# A two-helix minibinder against a bacterial PepSY domain protein

A phenylalanine on one strand of the target, a bacterial PepSY domain-containing protein, is the most distinctive residue of this binding site. Side chains from both helices of a 70-residue minibinder gather around it. All structures and outcomes here come from computational prediction rather than measurement, and real binding may differ.

Target sequence: MPHHDKVILAGVIGHVFAHRFTVDTGDSVHLADLGPKGLEVFSLEPGLAVTIEGERRPSEIKVVRIAKKGGPYSELEHKRPHHPPRDKQADIKDSDASADAALAAARKAGWTVTGSVDRKPKHYEVLARKGKGEWTELHIDFSGNIYKEKVADQVKWSIE

Starting binder: RRFFEDEEVERLRQRFRRKLIRFLKELSERMKRNRRGEGSRERRRLEEEFDAMVEAFEREFERFMRRRRR

That phenylalanine, target Phe17, is initially surrounded by binder Leu24, Leu27, Met31, Arg43, Leu46 and Glu47. Nearby, binder Leu20, Ile21 and Phe50 cover the strands around target Leu31, while binder Arg13, Glu58 and Phe61 meet a target loop at Pro58. Each variant is compared with the parent sequence, the best design at that point. All mutations are in the binder.

## Glutamate 5 to serine, leucine 24 to phenylalanine, glutamate 47 to aspartate

This variant ranks about level with the parent sequence and is not kept. In helix 1, Leu24 lies against target His15, Phe17, Arg20 and Phe21, and the larger phenylalanine also reaches Val16, Thr22 and Leu31. In helix 2, Asp47 preserves the contacts with target Phe17 and Ala18, while position 5 stays off the interface. Touching more of the target brings no net predicted gain here.

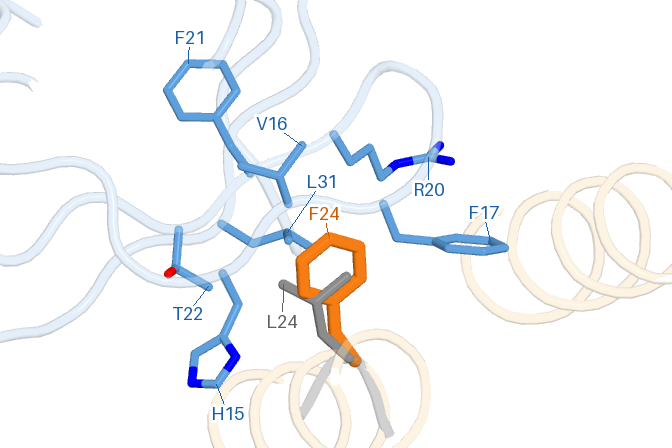
Leucine 24 to phenylalanine, with the old side chain gray, the new one orange and target residues, including His15, Phe17 and Leu31, blue. In every panel, a dashed line is a polar contact in that particular model; the text follows the consensus of the predictions, so the two can differ.

## Arginine 69 to leucine

Changing arginine 69 to leucine is predicted to be harmless but no help, so the parent sequence stands. Neither side chain makes steady contact with the target from the end of helix 2, although the binder shifts its position.

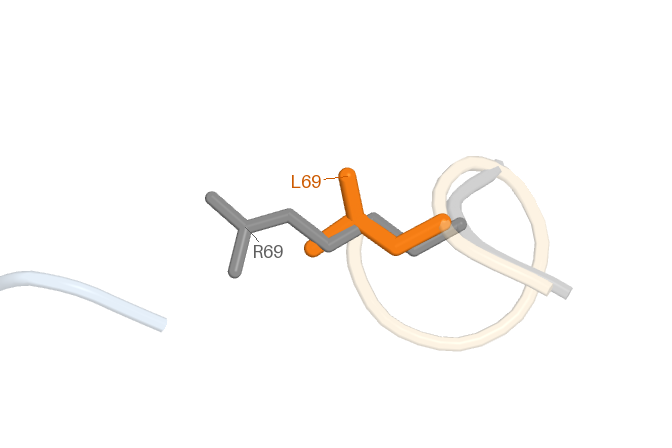
Arginine 69 to leucine, with no target residue near enough to draw.

## Glutamate 5 to aspartate, leucine 24 to isoleucine, phenylalanine 61 to asparagine

Predicted binding is essentially unchanged, and these mutations are left behind. Ile24 trades target His15 for Leu31, and Asn61 in helix 2 still rests on target Pro58. Position 5 again has no partner. The binder moves, letting its Arg17 hydrogen-bond to the backbone of target Pro58. Position 24 appears to accept several hydrophobic shapes.

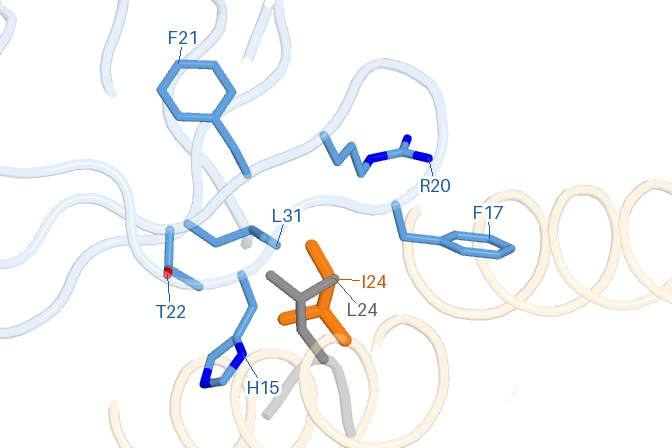
Leucine 24 to isoleucine among target His15, Phe17, Arg20, Phe21, Thr22 and Leu31.

## Arginine 68 to valine

With arginine 68 changed to valine, the design ranks about the same, and the parent sequence is retained. Neither residue engages the target from this spot late in helix 2. The binder resettles and its Arg17 gains a hydrogen bond to the backbone of target Val29, without evident benefit.

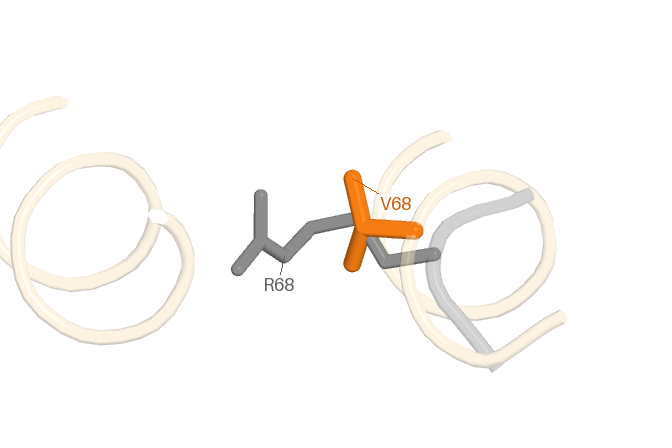
Arginine 68 to valine, too far from the target for any of its residues to appear.

## Arginine 1 to methionine, arginine 13 to phenylalanine, glutamate 58 to tyrosine

The combination is predicted to bind far more weakly and is discarded. Tyr58 in helix 2 stays on target Pro58 but cannot form glutamate's salt bridge with target Arg57. Phe13 in helix 1 also keeps its contact with that proline, while removing a positive charge near target Arg56. Met1 only grazes the target. Two new aromatic rings may crowd the loop, consistent with the binder's shifted position, but no mutation can be blamed individually.

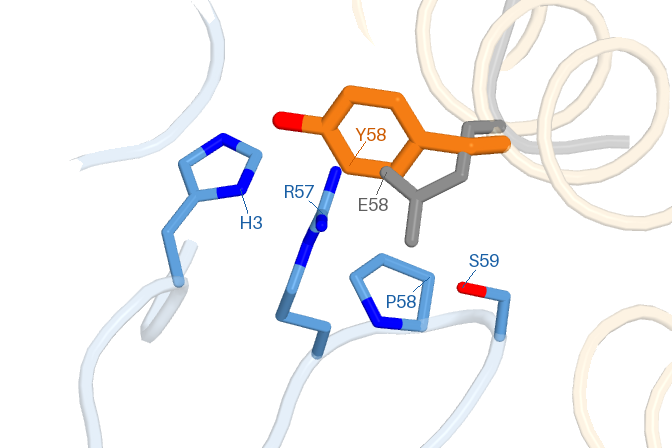
Glutamate 58 to tyrosine beside target His3, Arg57, Pro58 and Ser59.

## Glutamate 5 to serine, isoleucine 21 to histidine, arginine 69 to valine

In silico, this variant underperforms by a wide margin, and it is dropped. Ile21 in helix 1 sits against target Thr22, Val29, His30 and Leu31, whereas histidine keeps only the first two. Binder Leu24 also loses target Phe17, and a new hydrogen bond from binder Glu58 to target Ser59 does not compensate. Since positions 5 and 69 lie outside the interface, the likeliest cause is a flat, polar ring replacing a branched hydrophobic side chain that fits the strands.

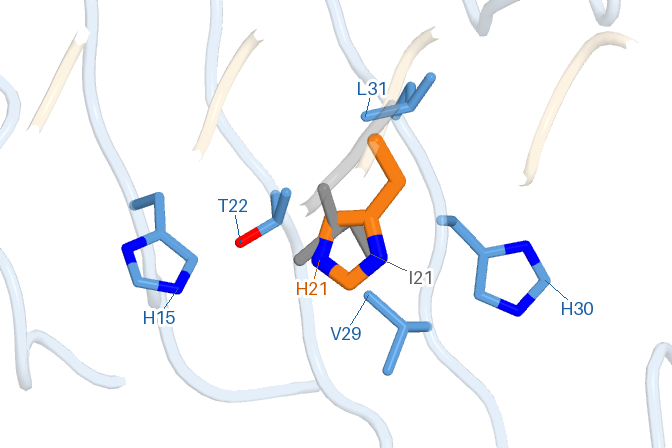
Isoleucine 21 to histidine with target His15, Thr22, Val29, His30 and Leu31.

## Phenylalanine 57 to asparagine

Mutating phenylalanine 57 to asparagine is predicted to improve binding, and the variant becomes the parent sequence. The phenylalanine in helix 2 has no stable target contact, but the small amide forms a hydrogen bond with target Ser59. Binder Phe16 also comes to rest on target Pro58. The gain belongs to this one mutation and probably reflects both a polar partner for the serine and a closer fit around the loop.

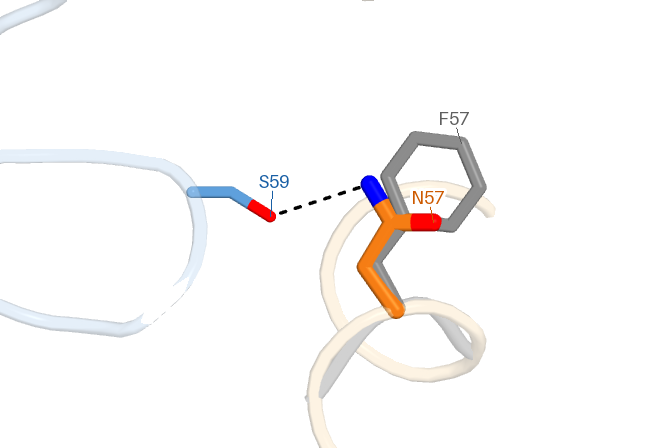
Phenylalanine 57 to asparagine next to target Ser59.

## Arginine 1 to serine, glutamate 38 to methionine, arginine 70 to glutamine

This variant ranks better, and all three mutations pass into the parent sequence. In the loop between the helices, Glu38 has no lasting contact, while Met38 reaches target Phe17. Methionine's flexible, nonpolar side chain suits an aromatic ring. Elsewhere, binder Val54 gains contact with target Glu60, and binder Glu47 leaves Phe17. Neither terminal position engages the target, so Met38 is the probable contributor, though it is not tested alone.

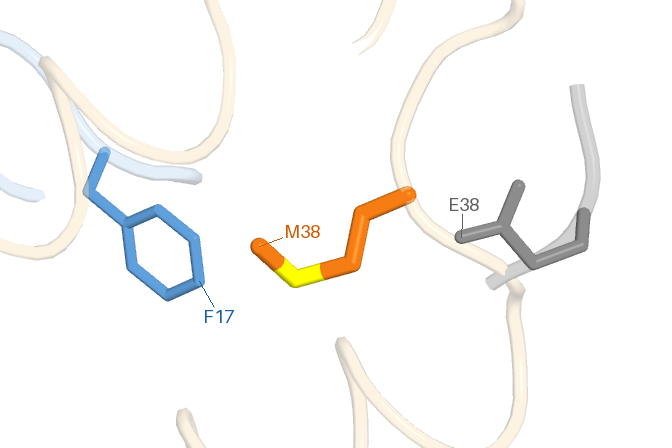
Glutamate 38 to methionine next to target Phe17.

## Lysine 25 to isoleucine

Changing lysine 25 to isoleucine makes no clear difference to the ranking and is not adopted. Both side chains lean on target His15 from helix 1, and binder Glu47 regains target Phe17. The hydrocarbon part of lysine may already supply what this contact needs.

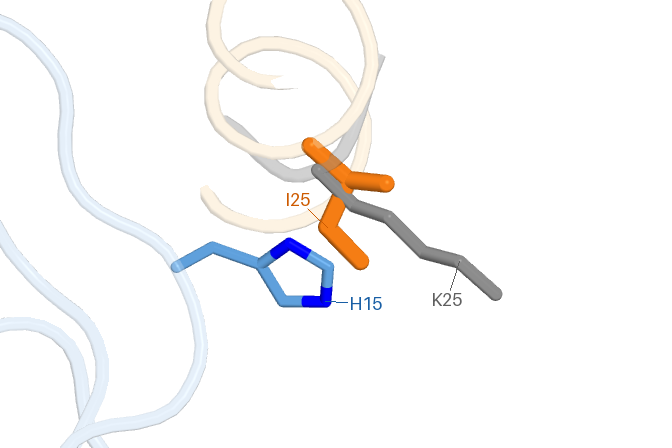
Lysine 25 to isoleucine beside target His15.

## Lysine 25 to isoleucine, alanine 56 to arginine, arginine 69 to leucine

Together these mutations are predicted to be harmless, but the parent sequence stays. Ile25 keeps the contact with target His15, and positions 56 and 69 in helix 2 have no steady partner before or after. The binder shifts without gaining contacts.

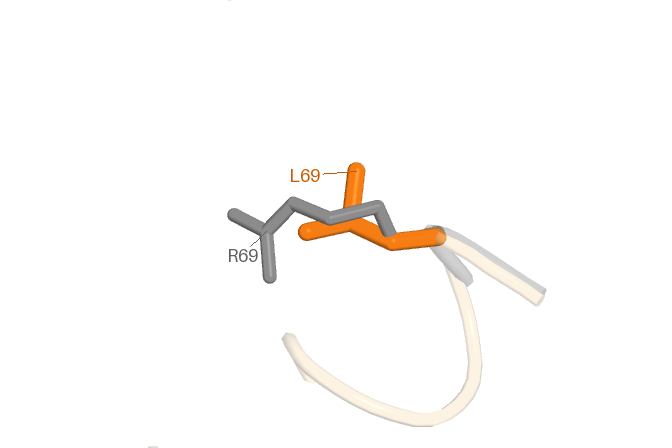
Arginine 69 to leucine, with no target residue within drawing distance.

## Leucine 27 to isoleucine, methionine 38 to glutamine, phenylalanine 61 to isoleucine

This set is predicted to impair binding severely and is rejected. The polar Gln38 loses methionine's contact with target Phe17, although Ile27 in helix 1 still touches the ring. Ile61 remains on target Pro58, but binder Phe16 comes away from target Pro58 and Ser59, and binder Glu58 approaches the similarly negative target Glu60. Packing seems to suffer at both ends of the site, and the mutations' shares cannot be separated.

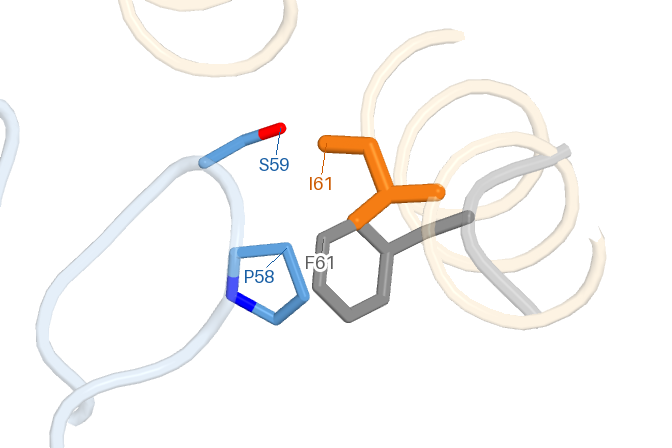
Phenylalanine 61 to isoleucine near target Pro58 and Ser59.

## Leucine 24 to phenylalanine, leucine 27 to alanine, phenylalanine 61 to threonine

The variant ranks far worse and is not carried forward. Ala27 no longer reaches target Phe17, and Phe24 gives up target Arg20 and Phe21 while adding Thr22. Thr61 still meets target Pro58, but the binder shifts: its Phe16 leaves that proline, and its Ile21 loses target Thr22 and Val29. Earlier variants tolerate Phe24 and a polar residue at 61, which points toward the shortened side chain at 27 or toward the combination.

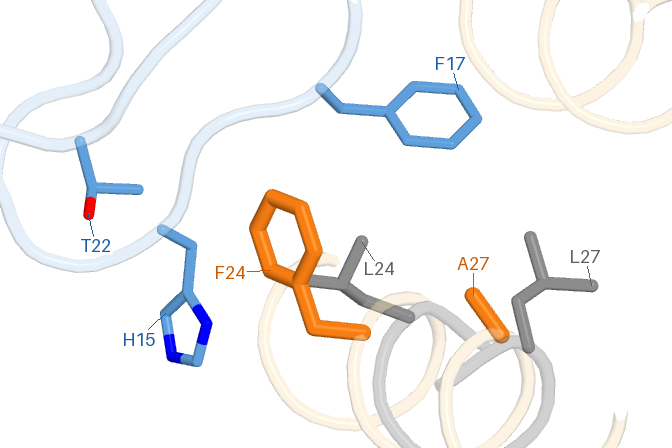
Leucine 24 to phenylalanine and leucine 27 to alanine with target His15, Phe17 and Thr22.

## Arginine 11 to leucine, lysine 25 to isoleucine, methionine 53 to arginine

In silico, this variant roughly matches the parent sequence and does not replace it. Position 11 in helix 1 and position 53 in helix 2 stay clear of the interface even as the binder moves. Ile25 once more takes over lysine's contact with target His15.

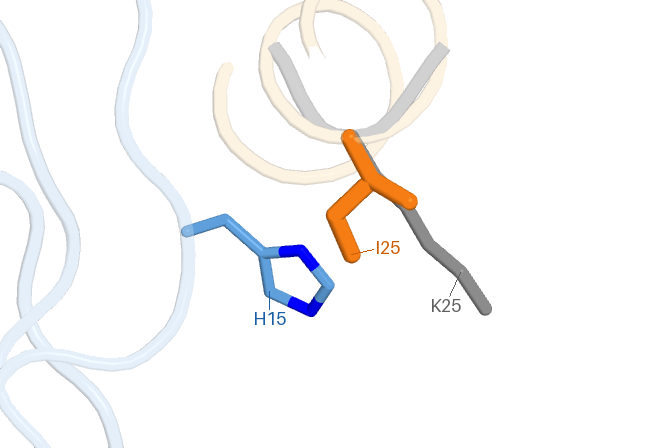
Lysine 25 to isoleucine, shown with target His15.

## Arginine 69 to leucine

On the updated parent sequence, arginine 69 to leucine again leaves predicted binding about the same and is not kept. Neither residue holds a target contact, which probably explains why the charge matters so little.

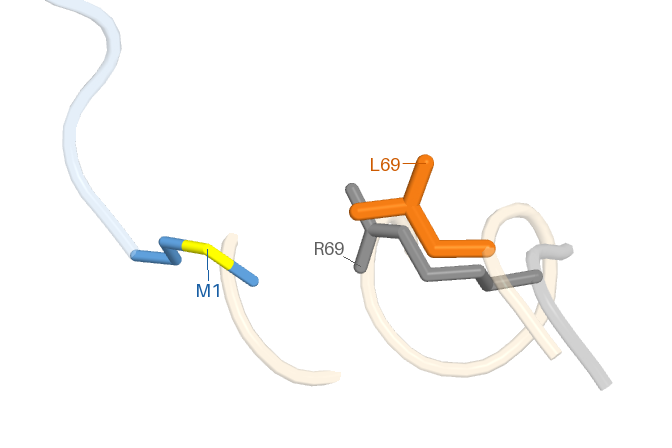
Arginine 69 to leucine, shown with target Met1.

## Phenylalanine 16 to serine

Mutating phenylalanine 16 to serine is predicted to be harmful, so phenylalanine stays. Its ring extends from helix 1 over target Pro58 and Ser59, whereas serine only brushes Ser59. Helix 2 is affected too: binder Asn57 loses its hydrogen bond to target Ser59, and binder Val54 parts from target Glu60. Aromatic rings pack well against proline, and this one may also hold the target loop in place for neighboring contacts.

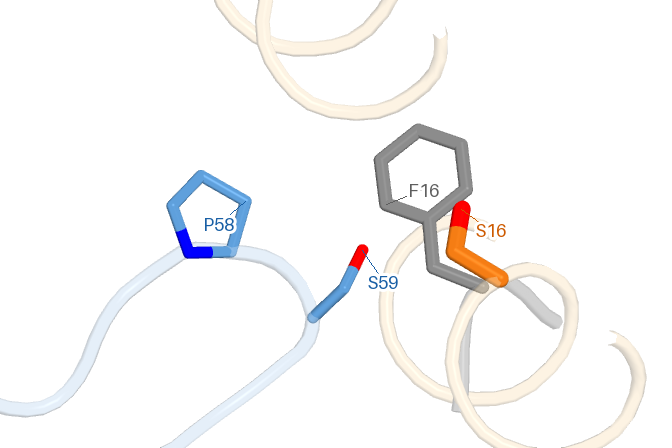
Phenylalanine 16 to serine beside target Pro58 and Ser59.

## Glutamate 58 to aspartate

Shortening glutamate 58 to aspartate gives about the same rank, leaving the parent sequence in place. The binder shifts, and Asp58 still touches target Pro58 but loses the salt bridge to target Arg57. That bridge therefore looks dispensable, at least when the residue stays small and acidic.

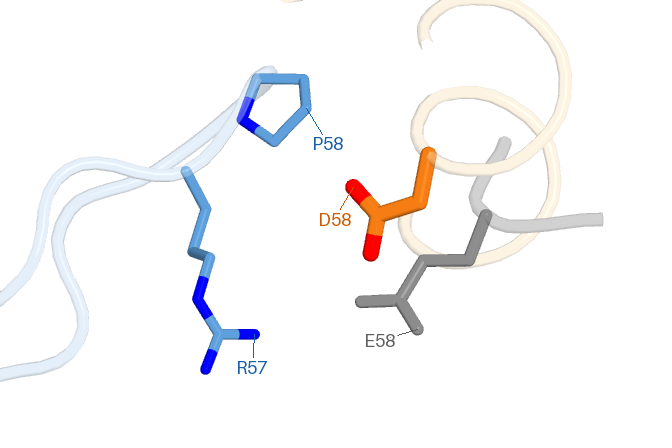
Glutamate 58 to aspartate with target Arg57 and Pro58.

## Glutamine 14 to arginine, arginine 17 to tyrosine, glutamate 58 to leucine

This variant is predicted to bind more weakly and is set aside. Binder Arg17 in helix 1 only skims the target, while tyrosine hydrogen-bonds to target Arg56 and lies against Ser59 and Glu60. Leu58 keeps target Pro58 but loses the salt bridge, and position 14 makes no steady contact either way. Aspartate loses the same bridge without penalty, so the contacts alone do not explain the decline. Removing negative charge near the target's arginines may matter, as may the binder's altered position.

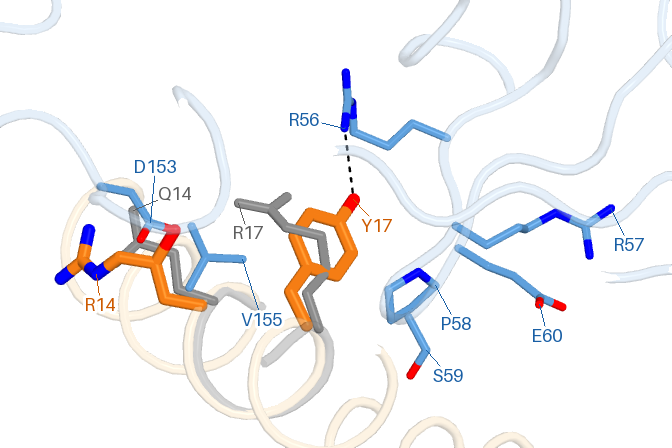
Arginine 17 to tyrosine and glutamine 14 to arginine, with target residues including Arg56, Ser59 and Glu60.

## Arginine 13 to valine

Changing arginine 13 to valine is predicted to be neutral and is not retained. Valine removes a like charge near target Arg56 and touches target Pro58 from helix 1. Binder Glu47 and Phe61 pick up target Phe17 and Pro2, respectively. Any repulsion between the two flexible arginines is presumably minor.

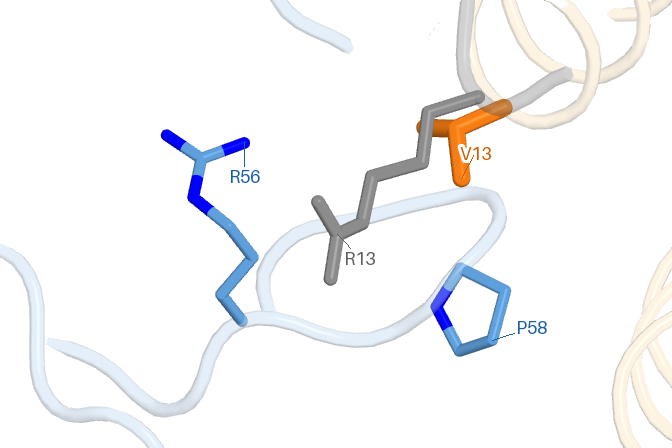
Arginine 13 to valine near target Arg56 and Pro58.

## The final design

The best design combines phenylalanine 57 to asparagine with arginine 1 to serine, glutamate 38 to methionine and arginine 70 to glutamine. It ranks far better than the starting binder, and its interface is predicted with confidence.

Final binder: SRFFEDEEVERLRQRFRRKLIRFLKELSERMKRNRRGMGSRERRRLEEEFDAMVEANEREFERFMRRRRQ

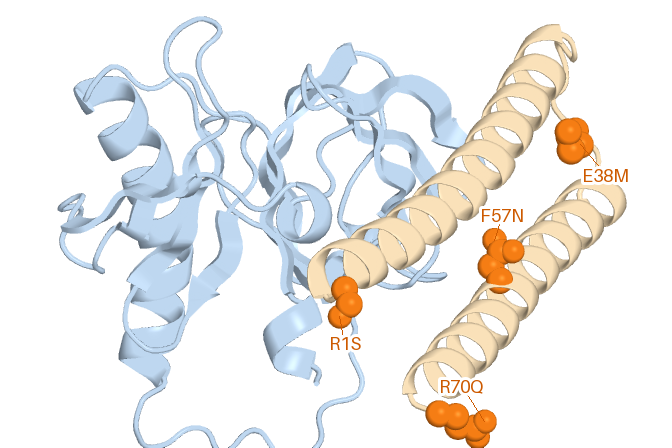
The whole final complex, with the target pale blue, the binder pale orange and side chains that differ from the start as orange spheres.

## What this target wants from a binder

The predictions favor a hydrophobic enclosure around target Phe17, built from binder Leu24, Leu27, Met31, Met38 and Leu46. Position 24 can take other large nonpolar residues in some combinations, without gain. On the adjoining strands, the favored design places Leu20, Ile21 and Phe50 over target Leu31 and pairs Asp51 with target Arg20, though of these only Ile21 is probed by mutation.

At the target's Pro58 and Ser59, the predictions favor an aromatic ring at binder position 16 and a small hydrogen-bonding residue, asparagine, at 57. Either acidic residue serves at binder position 58. Phe61 also covers the proline, but its own importance is unresolved.

The clearest change to avoid is shrinking binder Phe16 to serine. Combined mutations also argue, less directly, against histidine at 21, replacing Leu27, a polar residue at 38, and bulky uncharged residues at 58. Extra hydrophobicity from Val13 or Ile25, or at positions 68 and 69, offers no predicted advantage.